Biochemist: How does a nanobody grip a surface where greasy side chains lie among acidic ones, which are costly to take out of water? That is the problem posed by this OmpA-like domain-containing protein from Cyanophyceae.

The target sequence is MAKKIEENFNKYDIDTVVVVGQTDGQSVGNRVSNLDKTLEKSATGNLPISKLTPGSNADLGLIRALAVVKELQRIFADNNPVETLDAQKSFRAYSAGQLTLPNGTFAEPNPKPDAQRRRIEIRFTKTRKTITAE

The starting nanobody is EVQLVESGGGLVQAGGSLRLSCAASGSTFIRLLRRWYRQAPGKQRELVASIVGGSRTNYVDSVKGRFTISRDNAENTLYLQMNSLKPEDTAVYYCWDLDVTDPPKTYWGQGTQVTVSS

Computed backbone of the complex, before any changes:
Amino acid sequence: MAKKIEENFNKYDIDTVVVVGQTDGQSVGNRVSNLDKTLEKSATGNLPISKLTPGSNADLGLIRALAVVKELQRIFADNNPVETLDAQKSFRAYSAGQLTLPNGTFAEPNPKPDAQRRRIEIRFTKTRKTITAE
Amino acid sequence: EVQLVESGGGLVQAGGSLRLSCAASGSTFIRLLRRWYRQAPGKQRELVASIVGGSRTNYVDSVKGRFTISRDNAENTLYLQMNSLKPEDTAVYYCWDLDVTDPPKTYWGQGTQVTVSS
């Protein structure tokens, strides 16, 4: 399976790792998100992930994905400035929040804790073109 | 169990060429990022070349235009073609793999000696 995907790297221009953070349906409570003030500082700077406060499961999923991306970027960069720039291009952090079950279907509302839903999904994909609408 | 085994090192005169190979076995993960490092006597291990996916490559300045990293994914093999070799290229060369997991895992080969005589 992994060998088959690697055989197609050139055919499909696969060069990017997408990390998707997933949660269960348990509420994050009455916490107030600070991500509007902190997310970029953590993603591109030295602000530790521990300083990010989620206000929703969407926020929590993103924080979880960003933590993985930052560690991958650190390993990729290997304290090399040229590799640091390339590391920023190689990884994406997204959140699915509580939207999906492990089988990929949409979840019904369910506030019970579920460790199988609290997961990171790793996807290998190509760099995409962005079309800007005005 | 993941194992990386380098081969193709040896003694060569300056201006010569060598092709290093790194065979990977026991792997069940996707190797998006693969690298060659080298360590000269008395020096720190340094990055030589990286490949992301099938074709996105980076090189340290001292080897640009002389070395080419490539991979044969059907055979789980990473290559380093080294041309126009210089005595300062003398080192033990290591291949390196990243397993993109949480937490991430890295793997090193045991190394192959390259010696370039003047």
């Amino acid at each position: 399976m992994a060998k088959k995907i690697e055989e197609n790297f050139n055919k499909y221009d696969i060069d990017t790792v997408v990390v998707v953070g997933q949660t269960d349906g348990q509420s994050v409570g009455n916490r107030v998100s600070n991500l509007d003030k902190t997310l970029e500082k953590s993603a591109t700077g030295n602000l530790p992930i521990s300083k990010l406060t989620p206000g929703s499961n969407a926020d929590l999923g993103l924080i979880r994905a960003l933590a993985v991306v930052k560690e991958l970027q650190r390993i990729f960069a290997d304290n090399n400035p040229v590799e640091t720039l390339d590391a920023q291009k190689s990884f994406r952090a997204y959140s699915a929040g509580q939207l999906t079950l492990p089988n990929g279907t949409f979840a019904e509302p369910n506030p019970k804790p579920d460790a199988q839903r609290r997961r990171i999904e790793i996807r290998f994909t190509k760099t995409r073109k962005t079309i800007t609408a005005e | 169990e993941v194992q990386l085994v380098e081969s193709g090192g040896g003694l060569v005169q300056a201006g010569g060429s060598l092709r290093l190979s790194c065979a990977a076995s026991g792997s069940t993960f996707i190797r998006l990022l693969r690298r060659w490092y080298r360590q000269a006597p008395g020096k720190q291990r340094e990055l030589v070349a990286s490949i992301v996916g099938g074709s996105r490559t980076n090189y340290v300045d001292s080897v640009k235009g002389r070395f080419t990293i490539s991979r044969d994914n059907a055979e789980n093999t990473l290559y380093l073609q080294m041309n126009s070799l210089k005595p300062e290229d003398t080192a033990v060369y290591y291949c390196w793999d990243l397993d993109v997991t949480d937490p991430p895992k890295t793997y090193w080969g045991q190394g192959t000696q390259v010696t370039v005589s003047s």

Structural biologist: Every structure and binding effect here is computed from modelled interfaces, not measured. Numbering runs sequentially along each chain, without an antibody scheme. Each variant is compared with the reference, the best design so far.

Biochemist: Take R35->L/G53->N. Binder R35 lies against target F76, hydrogen-bonds to its backbone and forms a salt bridge with E83. Binder G53 grazes target F9 and I14. Enhancing, neutral or detrimental?

Structural biologist: Strongly detrimental in the prediction, with no reliable pose. Leucine cannot make arginine's polar contacts, and asparagine may crowd the glycine's space. Either could be responsible.

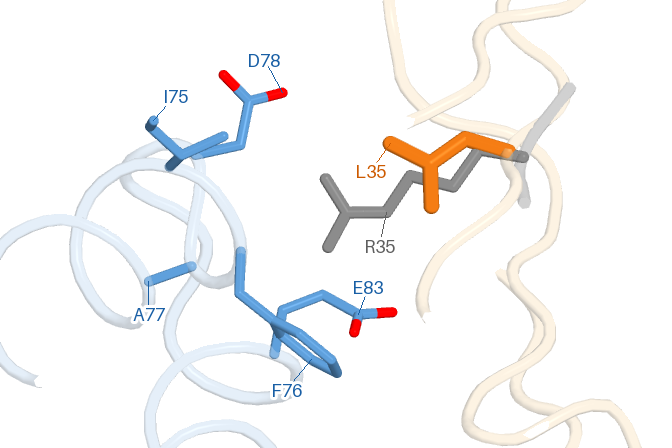
R35->L overlaid on the reference pose near target F76 and E83, with the old side chain gray, the new one orange and target residues blue. Each close-up shows one of several predicted models, with close polar atoms joined by dashes; only those that persist from model to model count as bonds in the text.

Biochemist: In CDR2, R56 pairs with target D15 and D86 and hydrogen-bonds to S90, while N58 hydrogen-bonds to D86. Would R56->Y/N58->I bind less well?

Structural biologist: Yes, far less well, the model predicts, and it cannot place the binder with confidence. Together the mutations probably leave those aspartates short of partners.

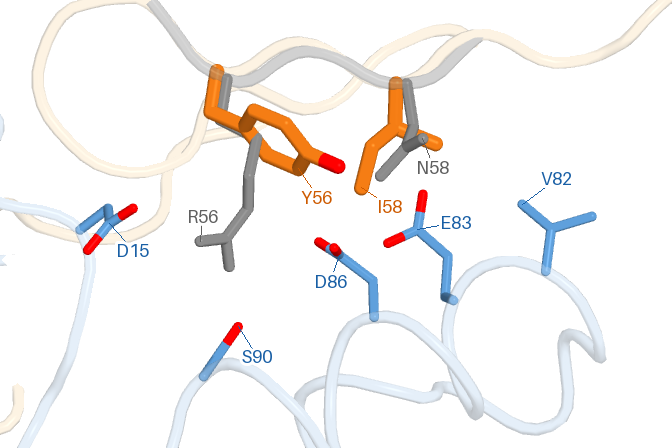
R56->Y/N58->I overlaid on the reference pose near target D15, D86 and S90.

Biochemist: L33 in CDR1 rests against target F76, and D102 in CDR3 against target V68. How does L33->I/D102->L change affinity?

Structural biologist: It probably raises it, making this the new reference. I33 reaches target F91 as well as F76, and L102 adds target I120, though a few contacts elsewhere lapse. Better aromatic packing or removing a charge beside valine could each explain the gain.

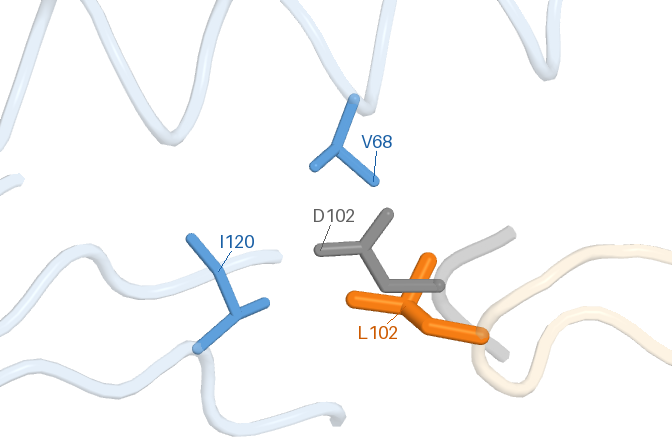
D102->L beside target V68 and I120.

Biochemist: Binder T28 and T106 only brush target A2 and I75, respectively. Is the T28->D/T106->S version a better binder?

Structural biologist: No, it is predicted to be poorer. Both positions stay peripheral, yet the salt bridges from binder R31 to target E6 and binder R35 to target E83 disappear. The local contacts don't explain why.

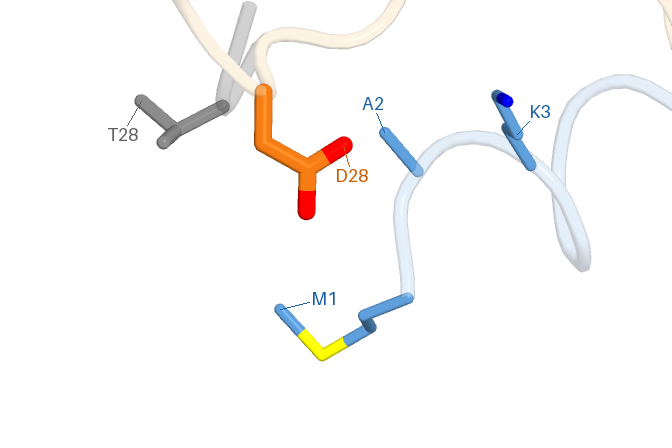
T28->D beside target M1, A2 and K3.

Biochemist: Binder R35 still holds target F76 and E83. True or false: R35->I alone weakens binding.

Structural biologist: True, and severely, by prediction. No trustworthy pose emerges. Like leucine, isoleucine offers neither a charge for E83 nor a side-chain donor for the F76 backbone, so hydrophobic contact alone seems insufficient.

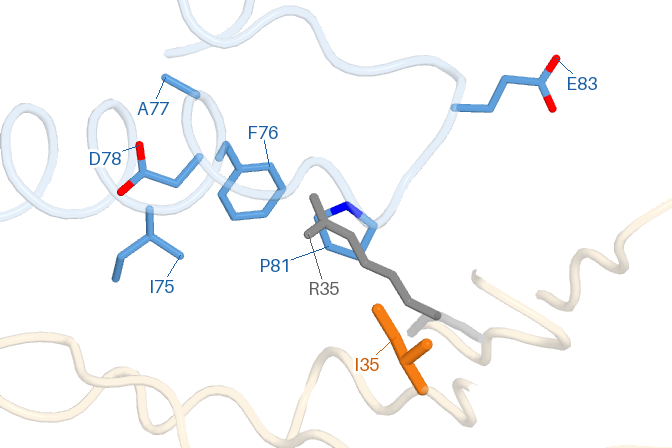
R35->I near target F76 and E83.

Biochemist: V52 in CDR2 contacts target D15 and F76, and V100 in CDR3 meets target V17, L72 and F124. What is expected of V52->R/V100->I?

Structural biologist: Binding is likely much impaired. I100 keeps the same partners. R52 gives up F76 and bonds to target D15, D86 and S90, while binder R31 loses contacts with target E6. Perhaps R52 crowds a site that binder R56 already serves. New polar bonds need not mean a better interface.

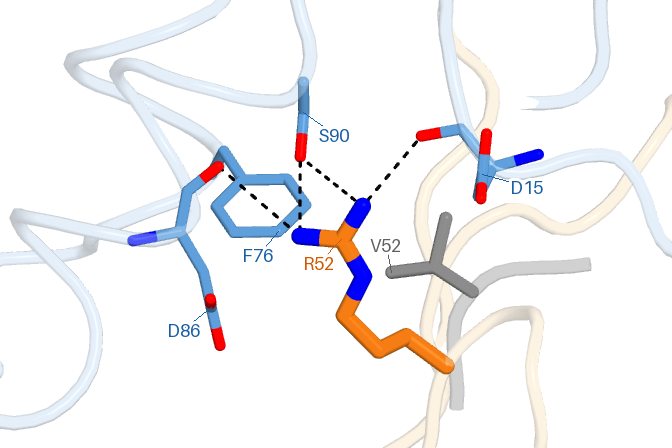
V52->R near target D15, F76, D86 and S90.

Biochemist: Binder R31 has a salt bridge and a backbone hydrogen bond to target E6, and R56 bridges target D15 and D86. How would you classify R31->K/R56->Y?

Structural biologist: As heavily detrimental in the model, which finds no convincing complex. Lysine preserves the charge at 31, so I suspect the tyrosine, now present in two poor variants, though never alone.

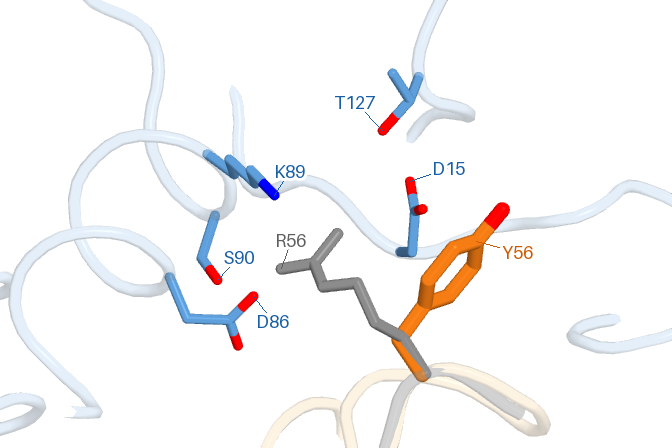
R56->Y overlaid on the reference pose near target D15, D86 and S90.

Biochemist: I30 in CDR1 nestles among target A2, I5, F9 and F124, and L98 in CDR3 touches target I75. Would I30->G/L98->V bind less well?

Structural biologist: Yes, a large drop is predicted, and the docking becomes uncertain. Both mutations remove hydrophobic surface, and glycine may also loosen CDR1.

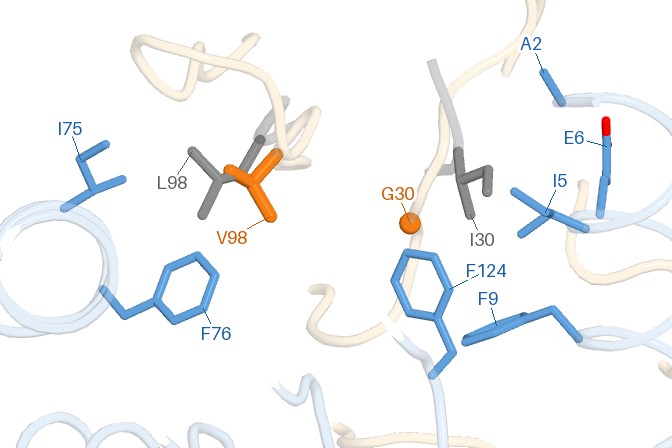
I30->G/L98->V near target I5, F9, I75 and F124.

Biochemist: Binder F29 skims target A2 and E6, while S50 hydrogen-bonds to target E83. What does F29->L/S50->D do to affinity?

Structural biologist: It probably lowers it sharply, and no dependable pose remains. Aspartate would plausibly repel E83, although losing the phenylalanine could also disturb CDR1.

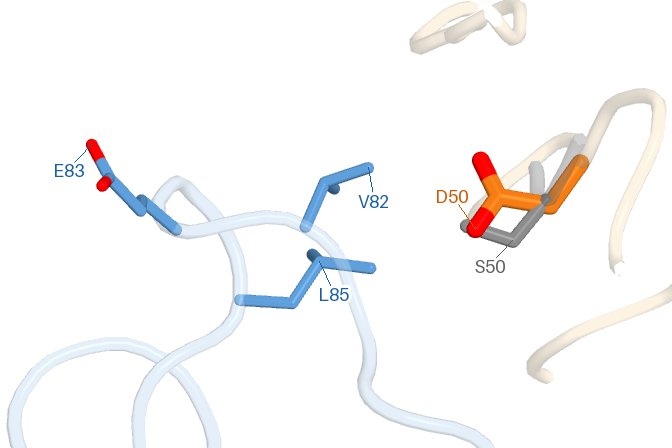
S50->D beside target V82, E83 and L85.

Biochemist: Back to binder R35, with its bonds to target E83 and the F76 backbone. Does R35->K give a better binder?

Structural biologist: Yes, it is predicted to be better and becomes the reference. K35 retains the salt bridge, the hydrogen bond and the contact with F76. Set beside leucine and isoleucine, this suggests the site needs a positively charged donor. The contacts don't reveal why lysine beats arginine.

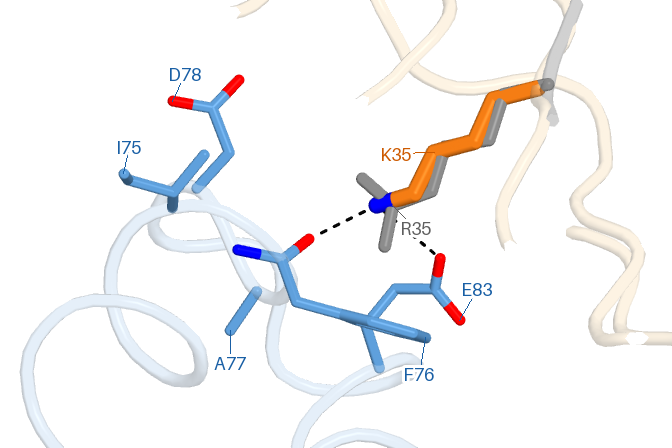
R35->K near target F76 and E83.

Biochemist: Binder G53 makes only glancing contact with target F9 and I14. True or false: G53->S weakens binding.

Structural biologist: True, with a large predicted loss and no settled pose. Such light contacts don't explain it. The turn may need glycine's backbone freedom or lack room for a side chain, which would fit the earlier asparagine too.

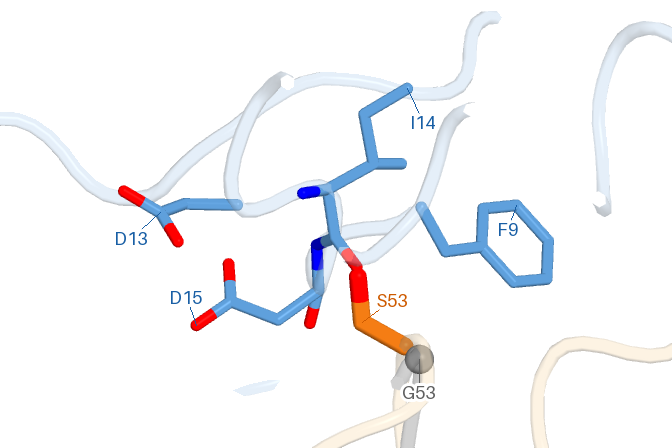
G53->S overlaid on the reference pose near target F9 and I14.

Biochemist: Binder N58 now hydrogen-bonds to target E83 and the V82 backbone, and L102 contacts target V68 and I120. What is the expected outcome of N58->S/L102->Y?

Structural biologist: Likely comparable to the reference, which stays. S58 bonds to target E83 and D86, and Y102 keeps V68 but loses I120. Both positions seem tolerant, unless opposing effects cancel.

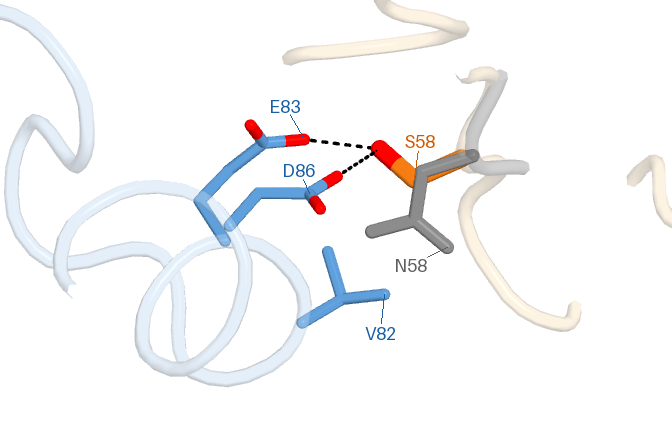
N58->S beside target V82, E83 and D86.

Biochemist: Binder I33 sits against target F76 and F91, and R56 ties together target D15, D86 and S90. Is I33->G/R56->K enhancing, neutral or detrimental?

Structural biologist: Markedly detrimental, as computed. The binder shifts, G33 hardly reaches F76, and K56 keeps only D15. Arginine's broad guanidinium can probably span partners that lysine cannot, but the lost packing at 33 may matter as much.

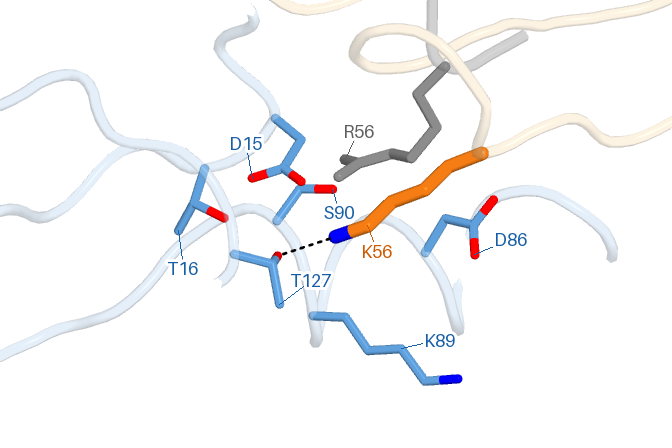
R56->K near target D15, D86 and S90.

Biochemist: L32 in CDR1 is surrounded by target F9, I14, D15, T16 and F124. Would L32->R bind less well?

Structural biologist: Yes, far less well by prediction, with no credible binding arrangement. Despite nearby D15, the pocket is largely nonpolar and probably cannot accommodate a long, charged side chain.

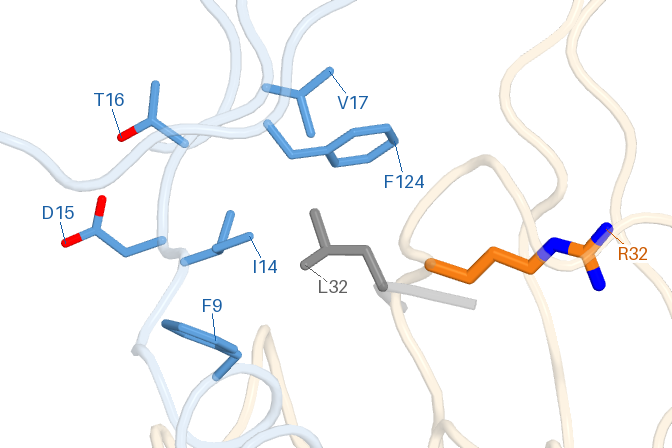
L32->R among target F9, I14, D15, T16 and F124.

Biochemist: Y59 in CDR2 just grazes target V82, and L102 still meets target V68 and I120. How does Y59->W/L102->Q affect affinity?

Structural biologist: It probably increases it, so this becomes the reference. W59 has no stable target contact and Q102 touches only V68, so the contacts don't account for the gain. Evidently the model does not require a hydrophobic residue at 102.

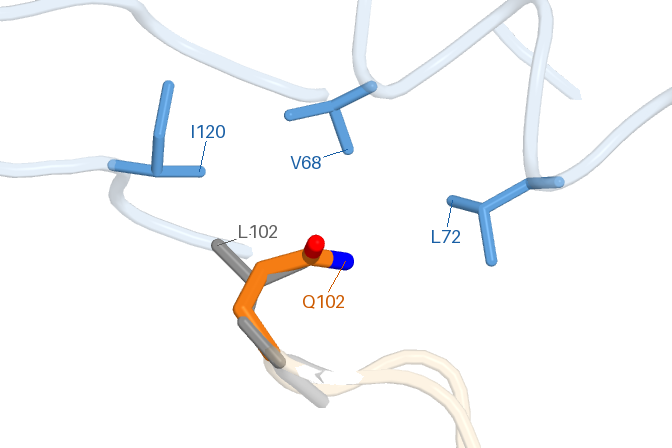
L102->Q near target V68, L72 and I120.

Biochemist: Binder I30 occupies the patch around target I5, F9 and F124, and P104 in CDR3 lies against target L72 and I75. Is I30->T/P104->M a better binder?

Structural biologist: No, it is predicted to be much poorer, without a well-defined pose. Threonine brings a hydroxyl into a greasy patch, and replacing proline may relax CDR3. Neither effect is isolated.

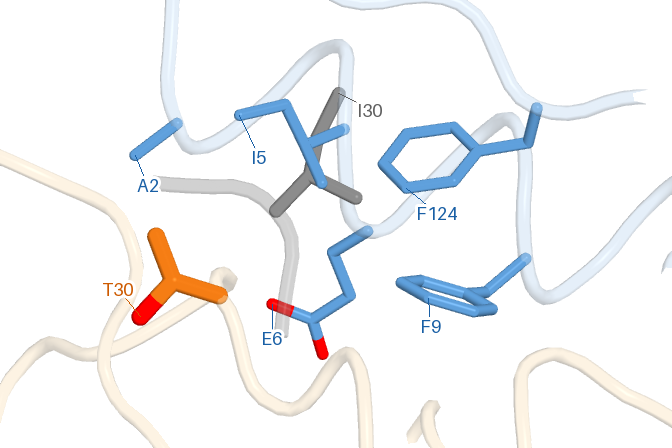
I30->T among target A2, I5, F9 and F124.

Biochemist: Which design comes out best overall?

Structural biologist: The one carrying L33->I/R35->K/Y59->W/D102->Q, with position 102 reached by way of leucine. It has a confidently modelled interface and is predicted to bind far better than the start.

Its sequence is EVQLVESGGGLVQAGGSLRLSCAASGSTFIRLIRKWYRQAPGKQRELVASIVGGSRTNWVDSVKGRFTISRDNAENTLYLQMNSLKPEDTAVYYCWDLDVTQPPKTYWGQGTQVTVSS

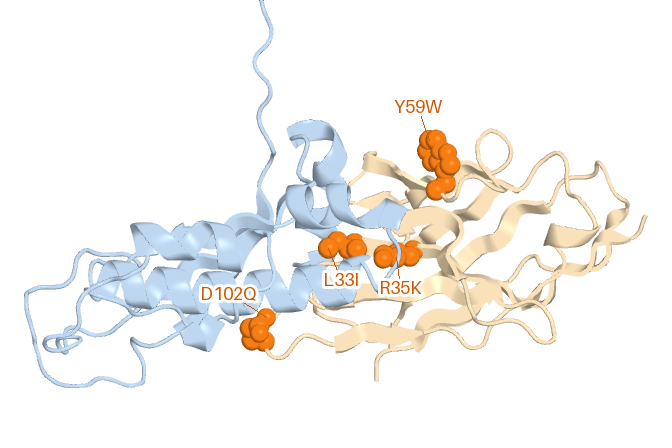
The final complex, with the target pale blue, the binder pale orange and side chains that differ from the start as orange spheres.

Biochemist: So what does this target want from a binder?

Structural biologist: The predictions favor hydrophobic contacts flanked by precisely placed positive charges. Binder I30 and L32 cover the patch around target F9 and F124, and I33 meets target F76 and F91. In CDR3, L98, V100 and P104 cover target V17, L72 and I75.

For the target's acids, they favor binder K35 against E83, R56 between D15 and D86, and R31 against E6, with small neutral donors at 50 and 58. Glycine is preferred at 53, while 102 accepts varied uncharged residues.

Single mutations argue against an aliphatic residue at 35, arginine at 32 and even serine at 53. Paired mutations, less conclusively, warn against shrinking 30, stripping 33 to glycine, replacing R56, adding arginine at 52, or putting an acid at 50 beside target E83.